# Side-chain substitutions in a minibinder against PaaJ

The target is PaaJ, a bacterial protein annotated as a subunit of phenylacetate-CoA oxygenase. The site is mainly one face of a helix, together with the loop and strand that follow it, and the binder is a 91-residue miniprotein that meets it largely with its β-strands. Every structure and outcome here is a computed prediction, and binding has not been measured.

Target sequence: MVTEKEIWQYMEEVADPEIPVISVIDLGVVRKIELIDEQSVNVTITPTYSGCPAMSAISISVRLKLIEKGFKNINVINQLSPSWSTDWMTEEGKQKMKAYGIAPPTKNPSSDALFSDEQNVECPQCGSTDTRLISQFGSTACKAMYQCNSCHEPFDYFKCHH

Starting binder: GPYESELVAKFDKNGNQTKPSENVPNSSVLEAFRLALKKAKELFDPDAEYEVVEIPLERYKGRRLLAVIIYDPYGDEDIFIYDLDTGELYQ

A model of the two together, with the target as the first chain:
Amino acid sequence: MVTEKEIWQYMEEVADPEIPVISVIDLGVVRKIELIDEQSVNVTITPTYSGCPAMSAISISVRLKLIEKGFKNINVINQLSPSWSTDWMTEEGKQKMKAYGIAPPTKNPSSDALFSDEQNVECPQCGSTDTRLISQFGSTACKAMYQCNSCHEPFDYFKCHH
Amino acid sequence: GPYESELVAKFDKNGNQTKPSENVPNSSVLEAFRLALKKAKELFDPDAEYEVVEIPLERYKGRRLLAVIIYDPYGDEDIFIYDLDTGELYQ
């Protein structure tokens, strides 16, 4: 009989459809797993952004993985509260994202300021913090486009939390 | 679209096929849509909106699959995955 711990491991095999180098576990989208019986499981997910169109794609990928593993009754529950937080990403996920060329989200929140976010976005290519926002809208709704002033490379910043 | 899918057909809330184009789905696709819409009418408010999103026929592990997504009015969704070769729920 499959264990709940093994189902958590299956979720590590489910890639994010927008950033395929990271898993739904790395992104912190999977919140809860309930093994009901040998063939029945509930998985609770929270999207990185309210209204994110990737939510259905993740739900489909989770279902297909669990069907592959022999489950017959699968319920994927979309839970919108509490909202997704950057604290839910794994450090491994952040490092994979950076290696892929996307600046990972910074830890912090500071409600104040116009000021701190500009200072905290590190270029994933060269490590310089001398970077500037080009557009609030990157290749997807969860990303902003930046350019490094040191190495001149453009890159996406993963901004899904705000 | 958040994923690469091919829209095969679109249906209104009464189960009548609406026309996205001149394409005519095969009988297995149409039956999958009808089963999903029947299930939606059992589970959701009759005023609920329905949207169908298909997994492309690029085959998942050699199988042709169709995902039917049904949105309830509160923002939750139910997803049914059908095997197009059998016309039954993919399990």

The target helix displays the aliphatic residues A57, I60, L64 and I67 among the polar S56, R63, K65 and E68, and leads into F71, K72 and N73. In the starting model, binder residues Y3, I55, A67 and I79 surround target I60, while binder Y60, I81 and Y90 meet target L64. Toward the edges, binder E77 hydrogen-bonds to target S56, and binder Y60 and K61 engage target E68.

Each trial makes a substitution in the binder and is compared with the current lead, which at first is the starting design.

## I79Q

I79Q is predicted to be deleterious. The isoleucine, on the binder's fourth strand, lies against target I60 and R63. With glutamine there, the complex cannot be modelled reliably, so the new contacts are unknown. A polar amide is probably a poor partner for the hydrocarbon surface of target I60.

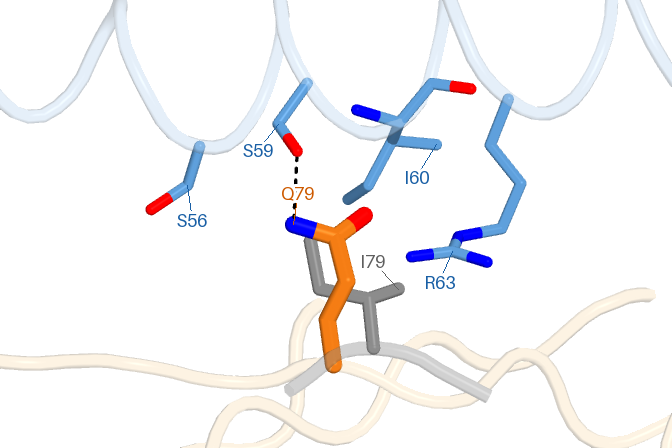
Binder I79Q beside target S56, S59, I60 and R63, with the old side chain in gray, the new one in orange and target residues in blue. The close-ups each come from a single predicted structure, whose polar contacts are dashed; the text counts only contacts that most of the models share.

## I55L

I55L is predicted to destabilize the complex. Binder I55, on the second strand, touches target I60, whereas the leucine variant has no dependable placement. The two side chains have the same size and similar hydrophobicity, so shape may be the issue: isoleucine branches at the β-carbon, which generally suits a strand.

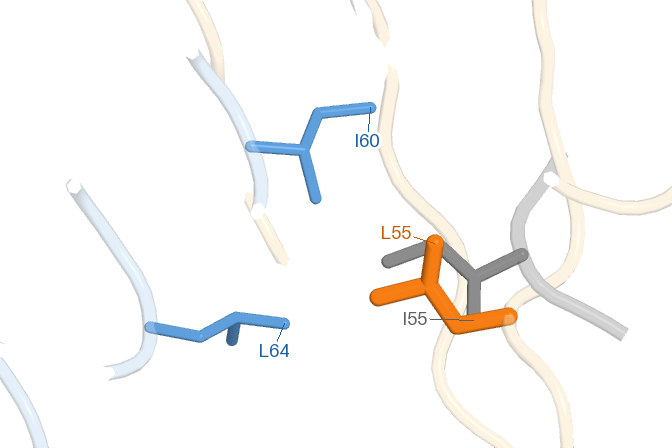
Binder I55L with target I60 and L64.

## Y3L

Y3L is predicted to be neutral, and the current lead stands. In the binder's N-terminal loop, tyrosine reaches target A57 and I60, while leucine keeps only A57. The ring's contact with I60 appears dispensable, perhaps because other binder residues also cover that side chain.

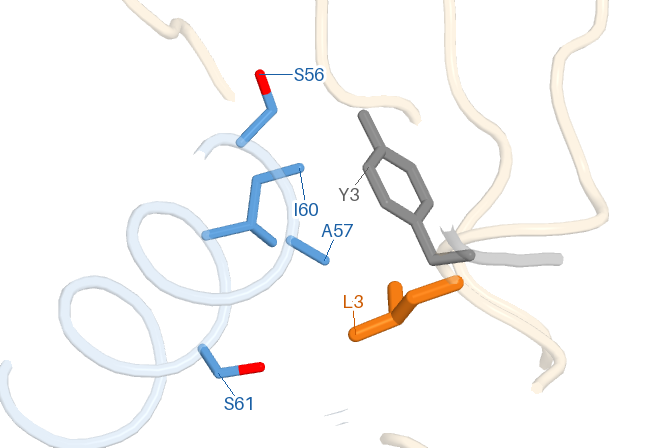
Binder Y3L with target S56, A57, I60 and S61.

## A67E

A67E brings a large predicted loss. Binder A67 sits on the third strand with its methyl group against target I60. The glutamate variant yields no trustworthy arrangement of the two chains. A longer, charged side chain would plausibly crowd this spot and shed water without finding a polar partner.

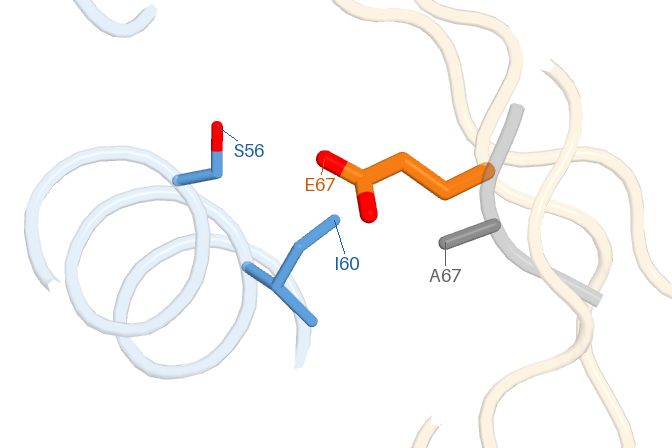
Binder A67E with target S56 and I60.

## A67R

A67R is predicted to be strongly deleterious. Again the small methyl facing target I60 is replaced, and again the binder's position becomes uncertain. Since both signs of charge fare badly, the likely problem is bulk, or burial of any charge, next to that isoleucine.

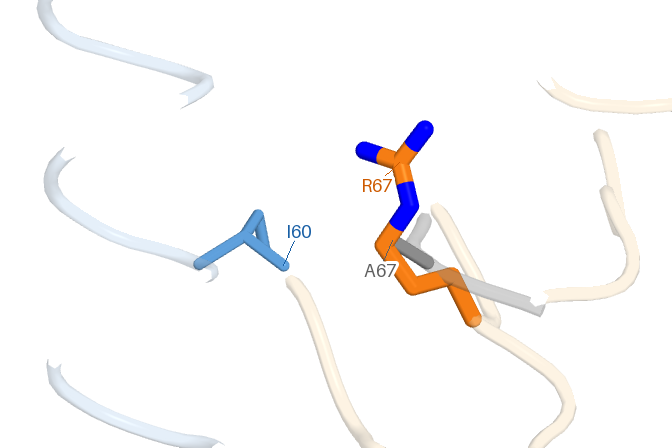
Binder A67R with target I60.

## P2L

For P2L, the prediction is essentially no change, and the substitution is not kept. The proline, in the binder's N-terminal loop, only grazes target P17 and E18, and leucine makes no consistent contact. Extra hydrophobic surface probably has little to offer so far from the core.

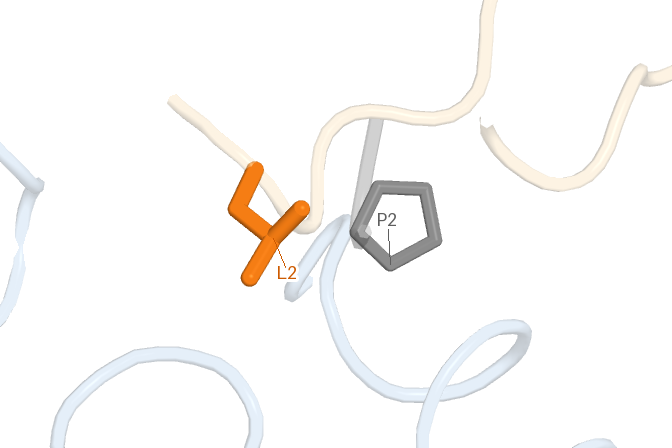
Binder P2L, with the old binder laid onto the new pose and no target residue near enough to draw.

## I81M

I81M gives a large predicted gain and becomes the current lead. On the binder's fourth strand, isoleucine touches only target L64, whereas methionine spans R63, L64 and I67. Its longer, flexible, unbranched chain seems well suited to lying across neighbouring turns of the helix.

The binder also shifts on the target. Binder E58 now meets target I60 and binder L65 meets target L64, while binder I55 leaves I60 and binder Y90 leaves L64. Binder K61 moves near target K65, a potentially repulsive pairing. The gain may therefore reflect the new seating as well as the methionine's own contacts.

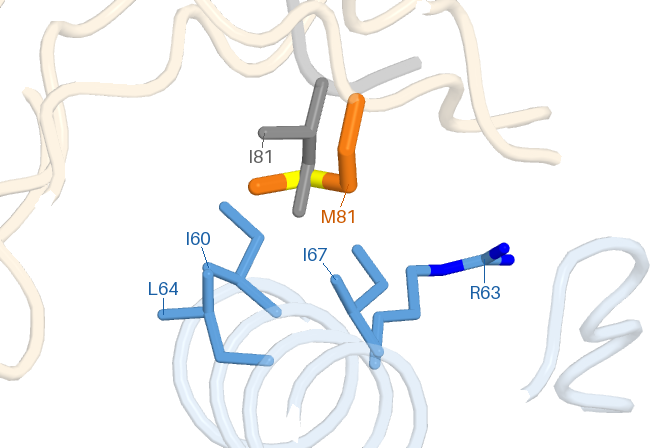
Binder I81M with target I60, R63, L64 and I67.

## I79T

Made on the I81M background, I79T is predicted to destabilize the complex greatly. Threonine retains the isoleucine's contact and backbone hydrogen bond with target R63, but no longer reaches target I60. Farther away, binder E88 loses its packing with target K72, and binder Q91 its packing with target N73 and I74. β-branching is evidently insufficient here, and as with glutamine, the missing feature may be a well-fitted nonpolar surface for I60.

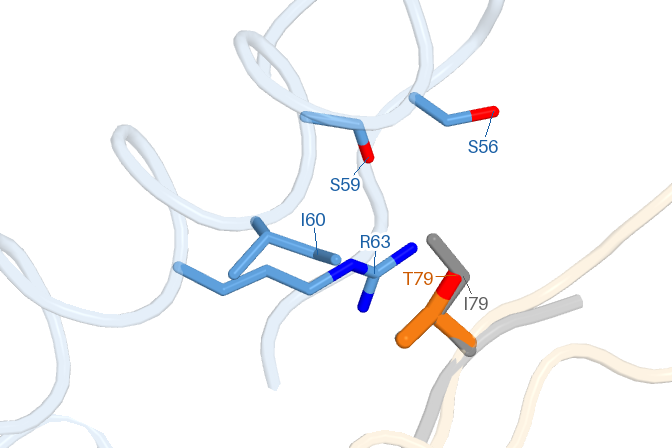
Binder I79T with target S56, S59, I60 and R63.

## I79W

I79W is a large predicted loss. Where isoleucine fits against target I60 and R63, tryptophan leaves the model without a reliable binding mode. The indole is largely hydrophobic but may simply be too big. Taken together, the variants at this position suggest a need for both aliphatic character and moderate size.

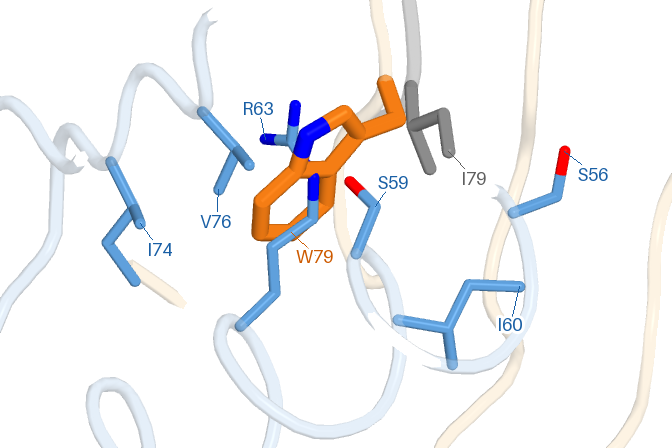
Binder I79W, with the variant laid onto the earlier design's pose, beside target S56, S59, I60, R63, I74 and V76.

## E88D

E88D is predicted to be neutral, so the glutamate stays. From the binder's fifth strand, E88 lies along target K72 and forms a salt bridge with it. Aspartate, one methylene shorter, only brushes the lysine. This ion pair seems to contribute little, as is common for salt bridges exposed to water.

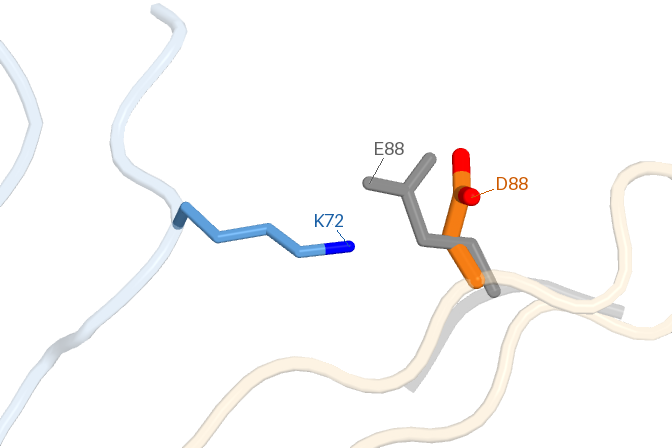
Binder E88D with target K72.

## Y90H

Y90H is predicted to be highly deleterious. In the current lead this tyrosine, also on the fifth strand, rests against target I67 and K72. Histidine keeps only I67. Its neighbours loosen as well: binder E88 no longer packs with target K72, and binder Q91 loses both its main-chain hydrogen bond to K72 and its contact with target N73. The larger ring may hold the end of the binder against the target loop in a way that the smaller, more polar imidazole cannot.

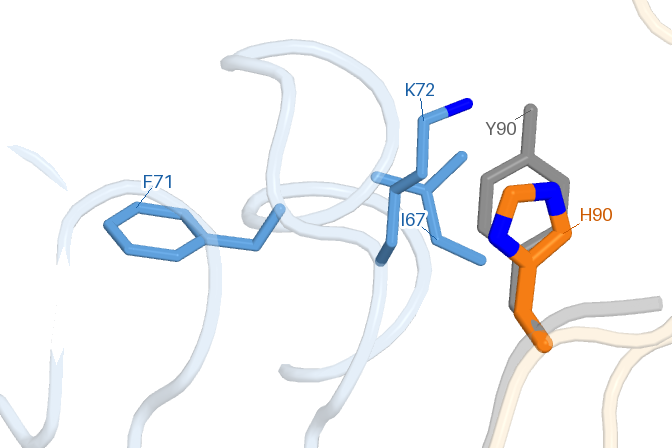
Binder Y90H with target I67, F71 and K72.

## Y90A

A large predicted loss follows Y90A. Alanine removes the ring that covers target I67 and K72, and no convincing docked structure emerges. This agrees with the histidine result in suggesting that the position needs a broad side chain.

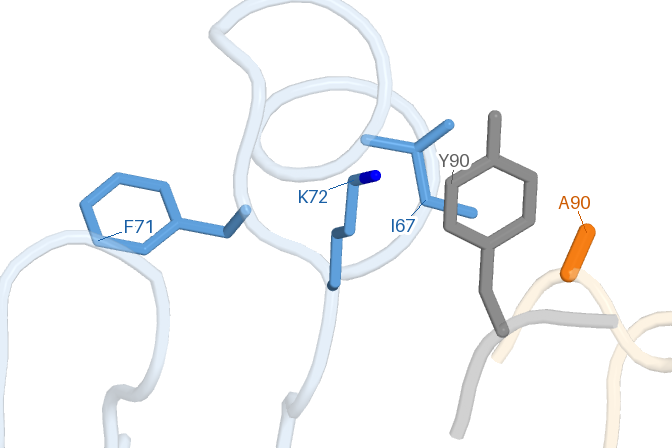
Binder Y90A with target I67, F71 and K72.

## A67V

A67V is predicted to be deleterious. Valine touches target I60 just as alanine does, but the surrounding contacts rearrange. Binder E58 moves from target I60 to L64, and binder M81 picks up I60. Meanwhile binder Y60 loses its packing with target E68, and binder L65 loses target L64. Because even a modest, uncharged enlargement is unfavourable, limited space is the simplest reading of all the substitutions tried here.

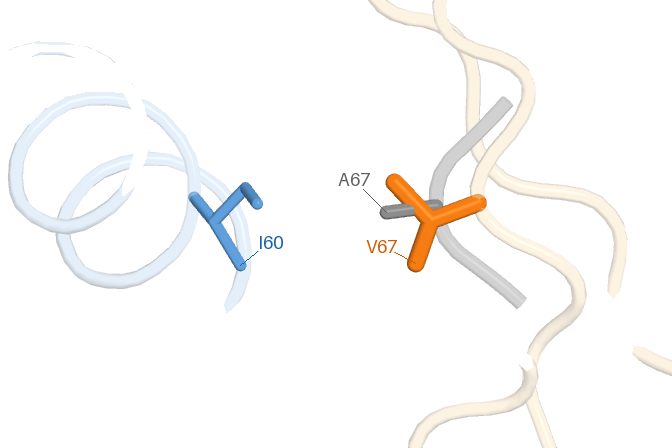
Binder A67V with target I60.

## E58K

E58K is predicted to destabilize the complex severely. The glutamate, on the binder's second strand, lies against target I60, and the lysine variant cannot be placed with any certainty. That nonpolar contact does not explain the size of the effect. One possibility is that added positive charge is unwelcome near a helix bearing target R63 and K65.

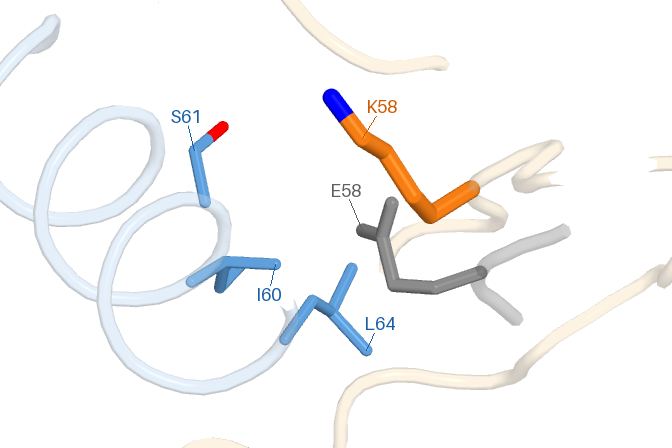
Binder E58K with target I60, S61 and L64.

## L65F

L65F is predicted to be beneficial and becomes the current lead. From the binder's third strand, leucine contacts target L64, while phenylalanine covers both L64 and I67. Binder M81 also gains a contact with target I60. The broad ring probably completes the hydrophobic cover that methionine provides along this face of the helix.

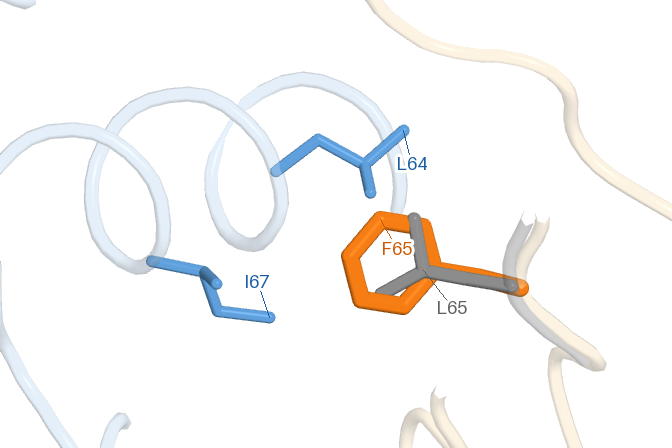
Binder L65F with target L64 and I67.

## The resulting design

The best design overall is I81M/L65F, a large predicted gain over the start, with a confidently modelled interface.

Final binder: GPYESELVAKFDKNGNQTKPSENVPNSSVLEAFRLALKKAKELFDPDAEYEVVEIPLERYKGRRFLAVIIYDPYGDEDIFMYDLDTGELYQ

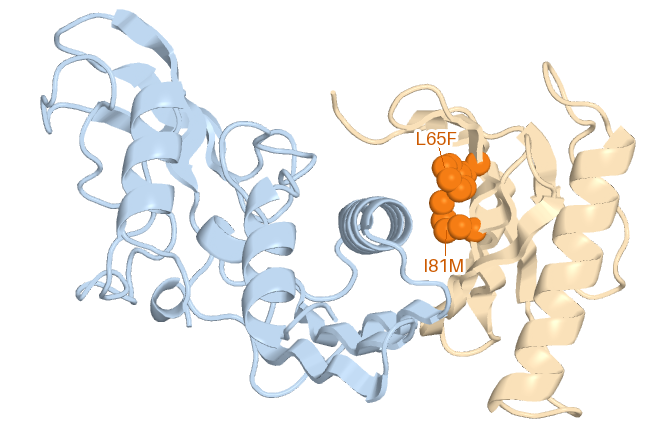
The whole final complex, with the target in pale blue, the binder in pale orange and the side chains that differ from the start as orange spheres.

## What the predictions favor at this site

The predictions favor closely fitted nonpolar cover for target I60, L64 and I67. On the binder, that means a long, flexible methionine at 81, an aromatic ring at 65, a medium-sized aliphatic residue at 79 and a small alanine at 67. Tyrosine at binder position 90 extends the cover to target K72 and appears to support the main-chain hydrogen bond made by binder Q91.

Around this core, binder E77 hydrogen-bonds to target S56, and binder Y60 and K61 pair with target E68, although no trial tests their importance. Binder positions 2, 3 and 88 tolerate the substitutions tried without a predicted gain.

The changes to avoid in the binder are enlarging or charging position 67, putting polar or very bulky residues at 79, shrinking 90 and reversing the charge at 58. Leucine at 55 is also disfavored, at least in the starting pose. Added bulk is predicted to help where it extends over target L64 and I67, whereas the space around target I60 seems to demand a close match in size.